# Design review: a nanobody against a SpoVT-AbrB domain-containing protein

The target was a SpoVT-AbrB domain-containing protein from Spirochaetota.

Target sequence: MELSIIEIGNSKGIRIPKPILEQCNIKDNVTLSVENNSIVIKPIEKRGFSNTFENIPNMSDLDIQLMLRNVDITTLAISLAGANEDIKNKIFKNLSRNAYEMIVQRVKNIEENDAKNILIEMNRAKLLKVMD

Starting nanobody, numbered sequentially along the chain: QVQLAESGGGLVQAGGSLRLSCAASGRTSIINVMGWFRQAPGKERDFVAGINLDDGGTYYADSVKGRFTITRDNYKNTLYLQMDSLKPEDTAVYYCKGFHSEYPNDPDYNVWGQGTLVTVSS

Co-folded model of the target and the binder:
């Protein structure tokens, strides 16, 4: 498919046909980058409902590993206190044995804390912020 | 050392309002969270509301969401709990607690106030 360049003030544009926008799930906004002397247009991933603590089991292992690289072990351990098994298993499969052992001990200490609910909420919010 | 002093408790009719205060003094830099807990007769102490002193984030127990509001003054040394739409089940001794989120089990970083009684009559 060939498209014409159109003038837009002191810059240029193209008219992307509706079928191509629908095929790529592009709606209102895009990201634009240059790869190998080509312009690459990608949809913006919608954040929000899919970015919750309960969504962790549905994340890719790569996304989990990126998250884990950017969070301290105390934040992670407190976040996992009281989490269901699906969430814990997803995280644990992406941890070293040493990290796993340290987390298990810290989770145990938090579950007996009288302020555990606020500690859990604060640390889960901090963990989710790392994914932004 | 940090000292916490609660005030503002009392007797109120169901549907009424009270405002609790917690004045913090001493080495307040050792805490970064303040919160309210309550203990009804014969029950364990329960979390009510908390505030992160570093970013102002607030946290509420499900049983008080929409009815209670935690705030702090412009000097950040006094914590308030505005309690609206009070119910008889809100009757308890209310405790202020200060702690550090990174040292949750260290007694040097955890401090309780003395408590203030709130009674809600039907």
């Amino acid at each position: 498919m060939e498209l014409s360049i159109i003038e837009i003030g002191n810059s240029k544009g193209i008219r992307i046909p509706k079928p191509i926008l629908e095929q790529c799930n592009i709606k209102d906004n895009v990201t634009l980058s240059v790869e190998n002397n080509s312009i690459v247009i990608k949809p913006i991933e919608k954040r929000g409902f899919s970015n919750t603590f309960e969504n962790i089991p549905n994340m890719s292992d790569l996304d989990i590993q990126l998250m884990l690289r950017n969070v301290d072990i105390t934040t992670l351990a407190i976040s996992l206190a009281g989490a269901n098994e699906d969430i814990k298993n997803k995280i644990f499969k992406n941890l070293s044995r040493n990290a796993y052992e340290m987390i298990v001990q810290r989770v145990k200490n938090i579950e007996e804390n009288d302020a555990k609910n606020i500690l859990i909420e604060m640390n889960r919010a901090k963990l989710l912020k790392v994914m932004d | 050392q940090v000292q916490l002093a609660e005030s503002g408790g009392g007797l109120v009719q169901a549907g009424g309002s009270l405002r609790l205060s917690c004045a913090a003094s001493g080495r307040t830099s050792i805490i970064n969270v303040m919160g309210w807990f309550r203990q009804a007769p014969g029950k364990e102490r329960d979390f009510v509301a908390g505030i992160n002193l570093d970013d102002g984030g607030t946290y509420y127990a499900d049983s008080v969401k929409g009815r209670f509001t935690i705030t702090r003054d412009n000097y950040k040394n006094t914590l308030y709990l505005q309690m609206d739409s009070l119910k008889p089940e809100d009757t308890a001794v209310y405790y202020c607690k200060g702690f550090h989120s990174e040292y949750p089990n260290d007694p040097d970083y955890n401090v309780w106030g003395q408590g203030t009684l709130v009674t809600v009559s039907s």

Every structure and every change in binding described here was computed, not measured.

## CDR3 and CDR2 against the target's helices

The first trial was P104Y, in the binder's CDR3. The proline lay against target I110 and L119, and its backbone formed a hydrogen bond with target N113. The P104Y variant was predicted to bind the target better, and it became the incumbent. The tyrosine kept those contacts and also reached target I78, although binder Y59 lost touch with target I118. The larger ring probably covered more of this hydrophobic patch than proline could.

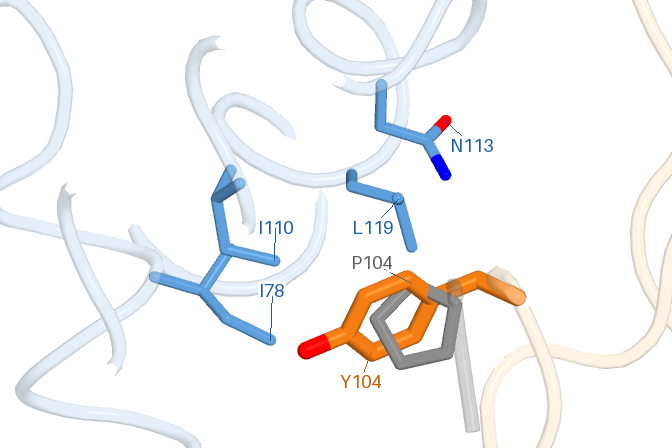
P104Y beside target I78, I110, N113 and L119, with the old side chain in gray, the new one in orange and the target's residues in blue. Each close-up shows one of several predicted models, with close polar atoms joined by dashes; some don't hold up in repeat predictions, and the text doesn't count them.

The next trial made N52Y in CDR2, where the asparagine rested on target M122. Once N52Y was in the sequence, predicted affinity was far lower. The variant gave no reliable pose, so its contacts could not be read. A tyrosine may have been too bulky for the space beside M122.

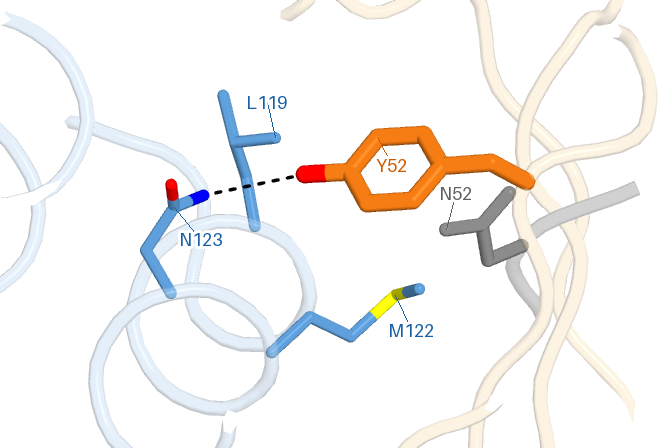
N52Y with target L119, M122 and N123.

S101L changed a CDR3 serine that only grazed target L119 and M122. In the S101L variant, the modelled interaction with the target was weakened. The leucine did settle against M122, but binder W112 lost a hydrogen bond to target D114. Adding hydrophobic contact was not enough, perhaps because the loop sat better with a small serine at this position.

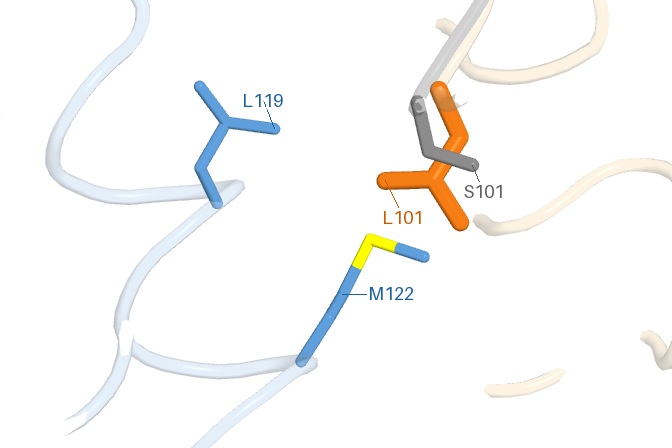
S101L with target L119 and M122.

Y59V replaced a CDR2 tyrosine that lay across target E121, M122 and A125. The edit was predicted to make the binder inferior to the incumbent. Valine still met E121 and M122 but fell short of A125, and the hydrogen bond from binder W112 to target D114 was again missing. In this pose, the reach of the ring may have helped to steady the binder.

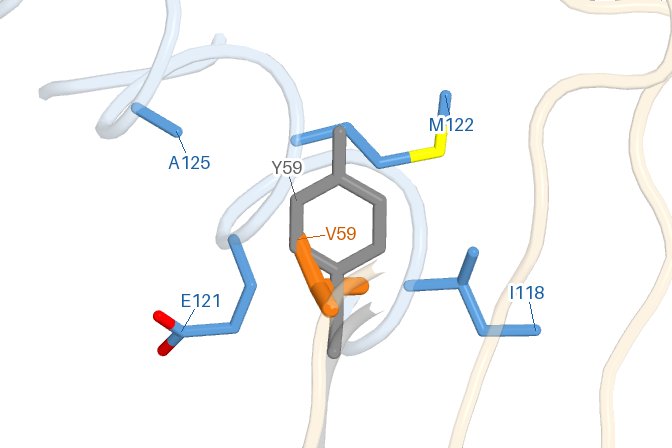
Y59V with target I118, E121, M122 and A125.

Y59R put an arginine in place of the same tyrosine, next to target E121, M122 and A125. The Y59R variant's computed affinity for the target decreased. Arginine can pair with a glutamate such as E121, but no dependable pose emerged to show such a bridge. A long, flexible, charged side chain may have been a poor match for this partly hydrophobic surface.

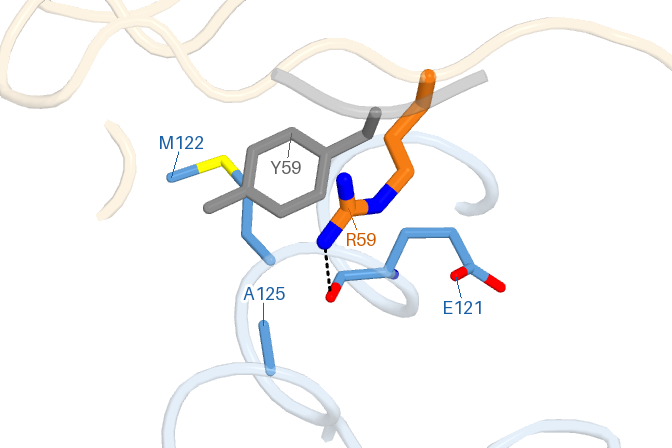
Y59R with target E121, M122 and A125.

F99Y added a hydroxyl to a CDR3 phenylalanine that sat against target A115, I118 and L119. The predicted interaction between the target and the F99Y variant suffered badly. The variant could not be placed on the target with confidence. One possible reason was that the ring already filled its space, leaving the hydroxyl without room or a partner.

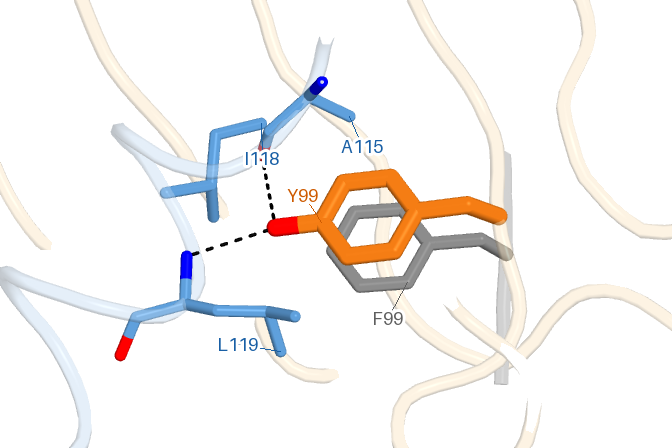
F99Y with target A115, I118 and L119.

F99W set a larger ring system at the same site, where phenylalanine met target A115, I118 and L119. The F99W variant was expected to bind far worse. It too lacked a trustworthy pose. Together, the two substitutions suggested that position 99 could not take anything larger than phenylalanine.

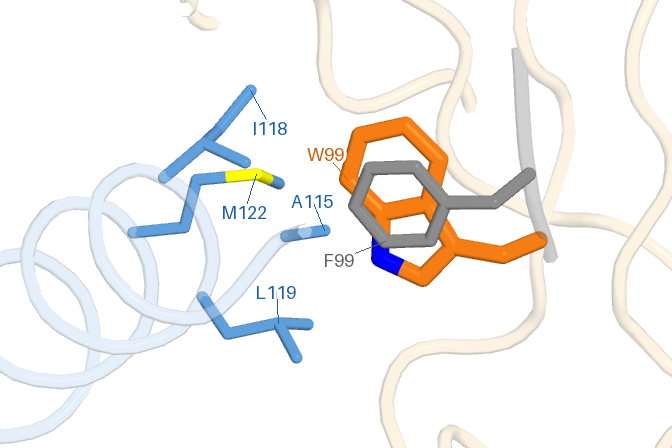
F99W with target A115, I118, L119 and M122.

## The CDR2 edge and the hydrophobic patch

D55K reversed the charge of a CDR2 residue that had no steady contact with the target. With D55K in the sequence, predicted affinity was essentially unchanged, and the incumbent stayed. The lysine found no lasting partner either, which probably explained the indifference to charge.

Contacts did move elsewhere. Binder F37, Y59 and S101 gained contacts with target D114, I118 and M122, respectively, while binder N52 left M122. The hydrogen bonds from the binder's Y104 backbone to target N113 and from binder W112 to target D114 both disappeared, so losing them did not always carry a net cost.

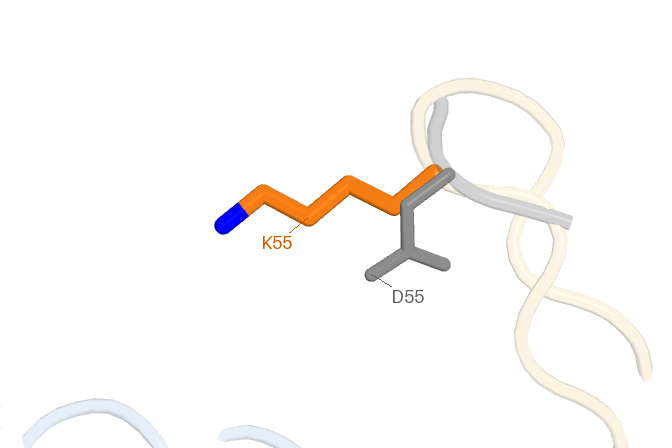
D55K, with the old binder laid onto the new pose and no target residue close enough to be drawn.

Y104F removed the hydroxyl from the binder tyrosine that covered target I78, I110 and L119 and bonded through its backbone to target N113. In the Y104F variant, the modelled interaction was preserved at about the same strength. Phenylalanine made all the same contacts, which suggested that the ring supplied the benefit and the hydroxyl added little. The incumbent kept its tyrosine.

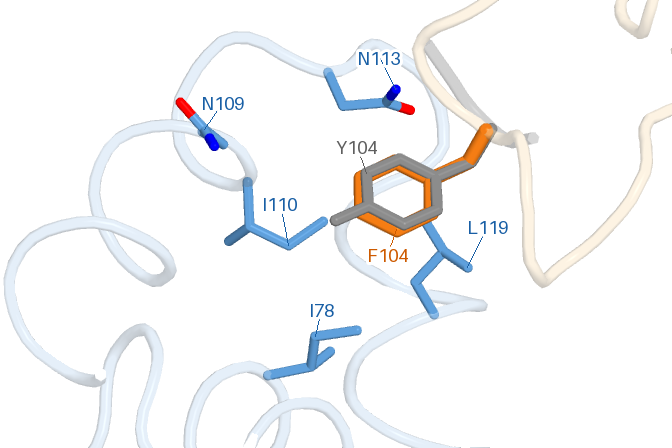
Y104F with target I78, N109, I110, N113 and L119.

## The region around target D114

K97H replaced a CDR3 lysine that formed a salt bridge with target D114 and touched target A115. The predictions made this variant inferior to the incumbent. Histidine kept the A115 contact but not the salt bridge, and binder W112 lost both its packing and its hydrogen bond with D114. Shorter than lysine and mostly uncharged at neutral pH, histidine was probably a poor partner for the aspartate.

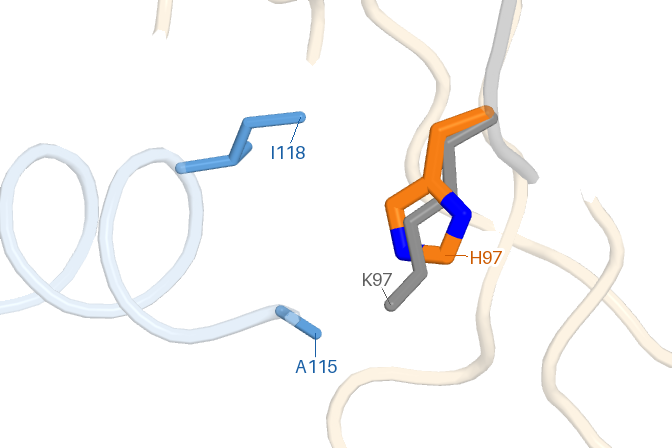
K97H with target A115 and I118, the old binder laid onto the new pose.

F99N exchanged the binder's phenylalanine against target A115, I118 and L119 for a smaller, polar residue. The F99N variant's predicted affinity increased, and it became the incumbent, carrying P104Y with it. The asparagine formed hydrogen bonds with target D114 and the backbone of target I118, and it leaned on target N117.

The pose also shifted, bringing the binder's framework to target K116. Binder F37 lay against that lysine, E44 formed a salt bridge with it, and the R45 backbone added a hydrogen bond. In exchange, binder F47 left target N117 and I118, and binder Y59 left target E121. Where larger rings had apparently not fitted, a compact amide seemed to allow a different seating with new polar partners. The gain probably belonged to that whole rearrangement.

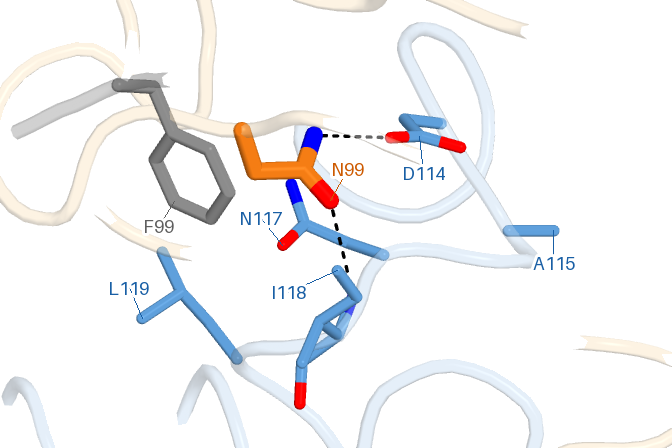
F99N with target D114, A115, N117, I118 and L119.

## CDR1 and CDR2 around target M122

V33A trimmed a CDR1 valine that pressed on target I118 and M122. The computed interaction between the target and the V33A variant suffered severely. Alanine still touched both residues and added target L119. Binder N99 gained packing against I118 and binder S101 against L119, while the Y104 backbone lost its hydrogen bond to target N113. These contacts did not explain so large a drop, though valine's two methyl groups may have filled the space more snugly.

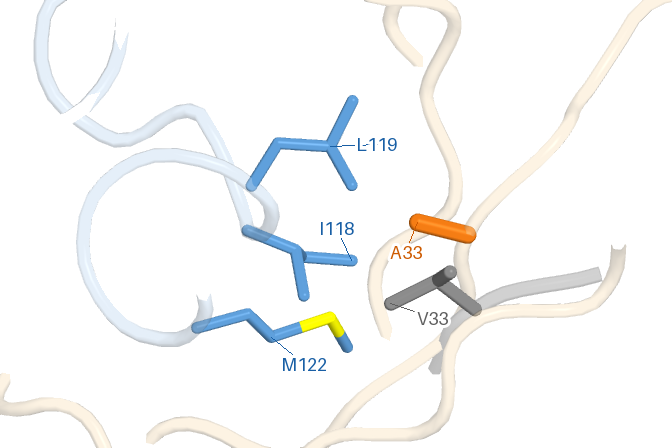
V33A with target I118, L119 and M122.

Y59T shortened the CDR2 tyrosine, which in the shifted pose touched target M122 and A125. The Y59T variant was predicted to bind better, and it became the incumbent, with P104Y and F99N retained. Threonine kept only the M122 contact, so no new interaction accounted for the gain. The ring may have become dispensable once it had moved off target E121. Valine, which is similar in size, had been tried only before F99N, so the contrast could have come from the pose, from threonine's hydroxyl or from both.

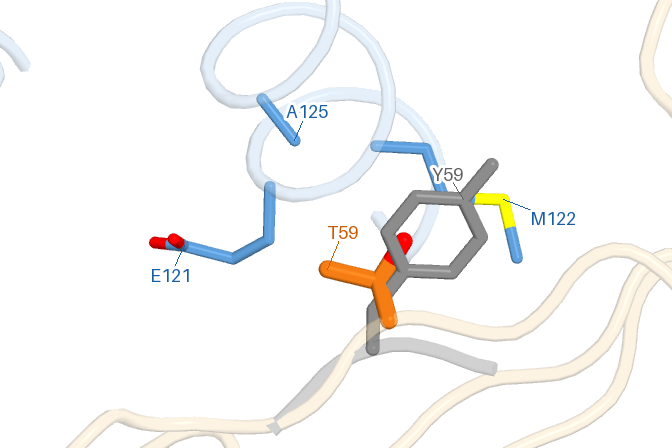
Y59T with target E121, M122 and A125.

## The CDR3 loop on either side of Y104

D106G removed the side chain of a CDR3 aspartate that just brushed target N113. Once D106G was in the sequence, expected affinity was much lower. The glycine made no steady contact, and binder Y104 lost both a contact it had by then made with target T74 and its backbone hydrogen bond to N113. The aspartate may have helped to hold the loop in a shape that the more flexible glycine could not maintain.

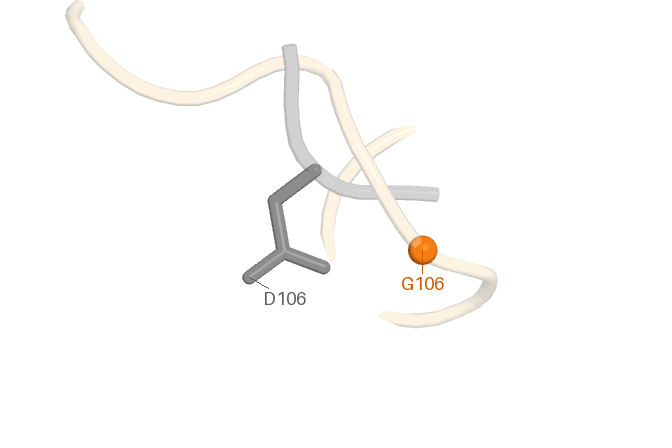
D106G, with the old binder laid onto the new pose and no target residue near enough to be drawn.

S101P put a proline in place of the CDR3 serine, which now made only glancing contact with target L119. In the S101P variant, the predicted interaction was greatly weakened. Proline lay against L119 and binder N105 gained packing against target N113, but binder Y104 came away from target T74 and I78 and lost its backbone bond to N113. Proline's restricted backbone probably bent the loop and displaced the ring. As with leucine, closer contact at position 101 came with losses elsewhere.

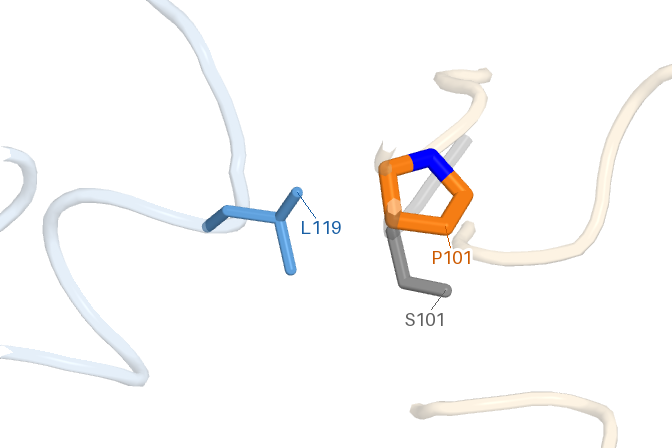
S101P with target L119.

## What the target wants from a binder

The best design combined P104Y, F99N and Y59T. It was predicted to bind far better than the starting nanobody, although its modelled interface was only moderately certain.

Final sequence: QVQLAESGGGLVQAGGSLRLSCAASGRTSIINVMGWFRQAPGKERDFVAGINLDDGGTTYADSVKGRFTITRDNYKNTLYLQMDSLKPEDTAVYYCKGNHSEYYNDPDYNVWGQGTLVTVSS

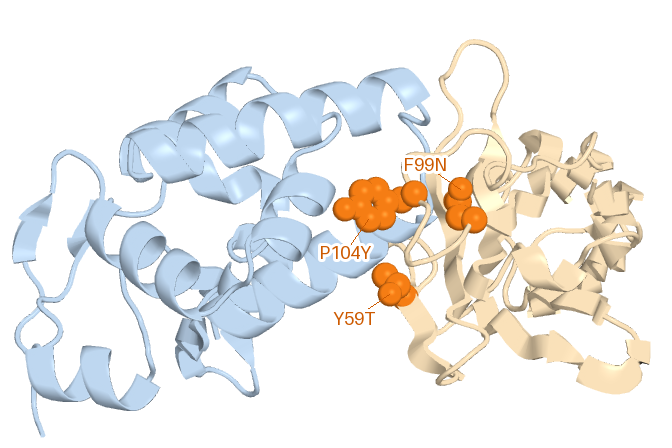
The whole final complex, with the target in pale blue, the binder in pale orange and the side chains that differ from the start as orange spheres.

The predictions favored an aromatic ring at binder position 104, covering the helical patch of target T74, I78, I110 and L119. Tyrosine and phenylalanine served about equally when compared. On target I118 and M122, valine at binder position 33 was strongly preferred to alanine. Threonine at position 59 suited M122 in the final pose, although tyrosine had done better than valine or arginine in the earlier one.

Around the target loop bearing D114, K116 and N117, the predictions favored charged and polar partners: lysine at binder position 97 for the salt bridge to D114, and a compact asparagine at 99 for hydrogen bonds to D114 and the I118 backbone. In the final model, binder N110 also bonded to D114, and framework residues F37, E44, R45 and W112 gathered around K116, but none of these five was tested by an edit.

The edits to avoid, on this computed evidence, were tyrosine at binder position 52, rings larger than phenylalanine at 99, histidine at 97, leucine or proline at 101, and glycine at 106. Reversing the charge at 55 made little difference. S101 and D106 were worth keeping despite their slight contact with the target, probably because they supported the shape of CDR3.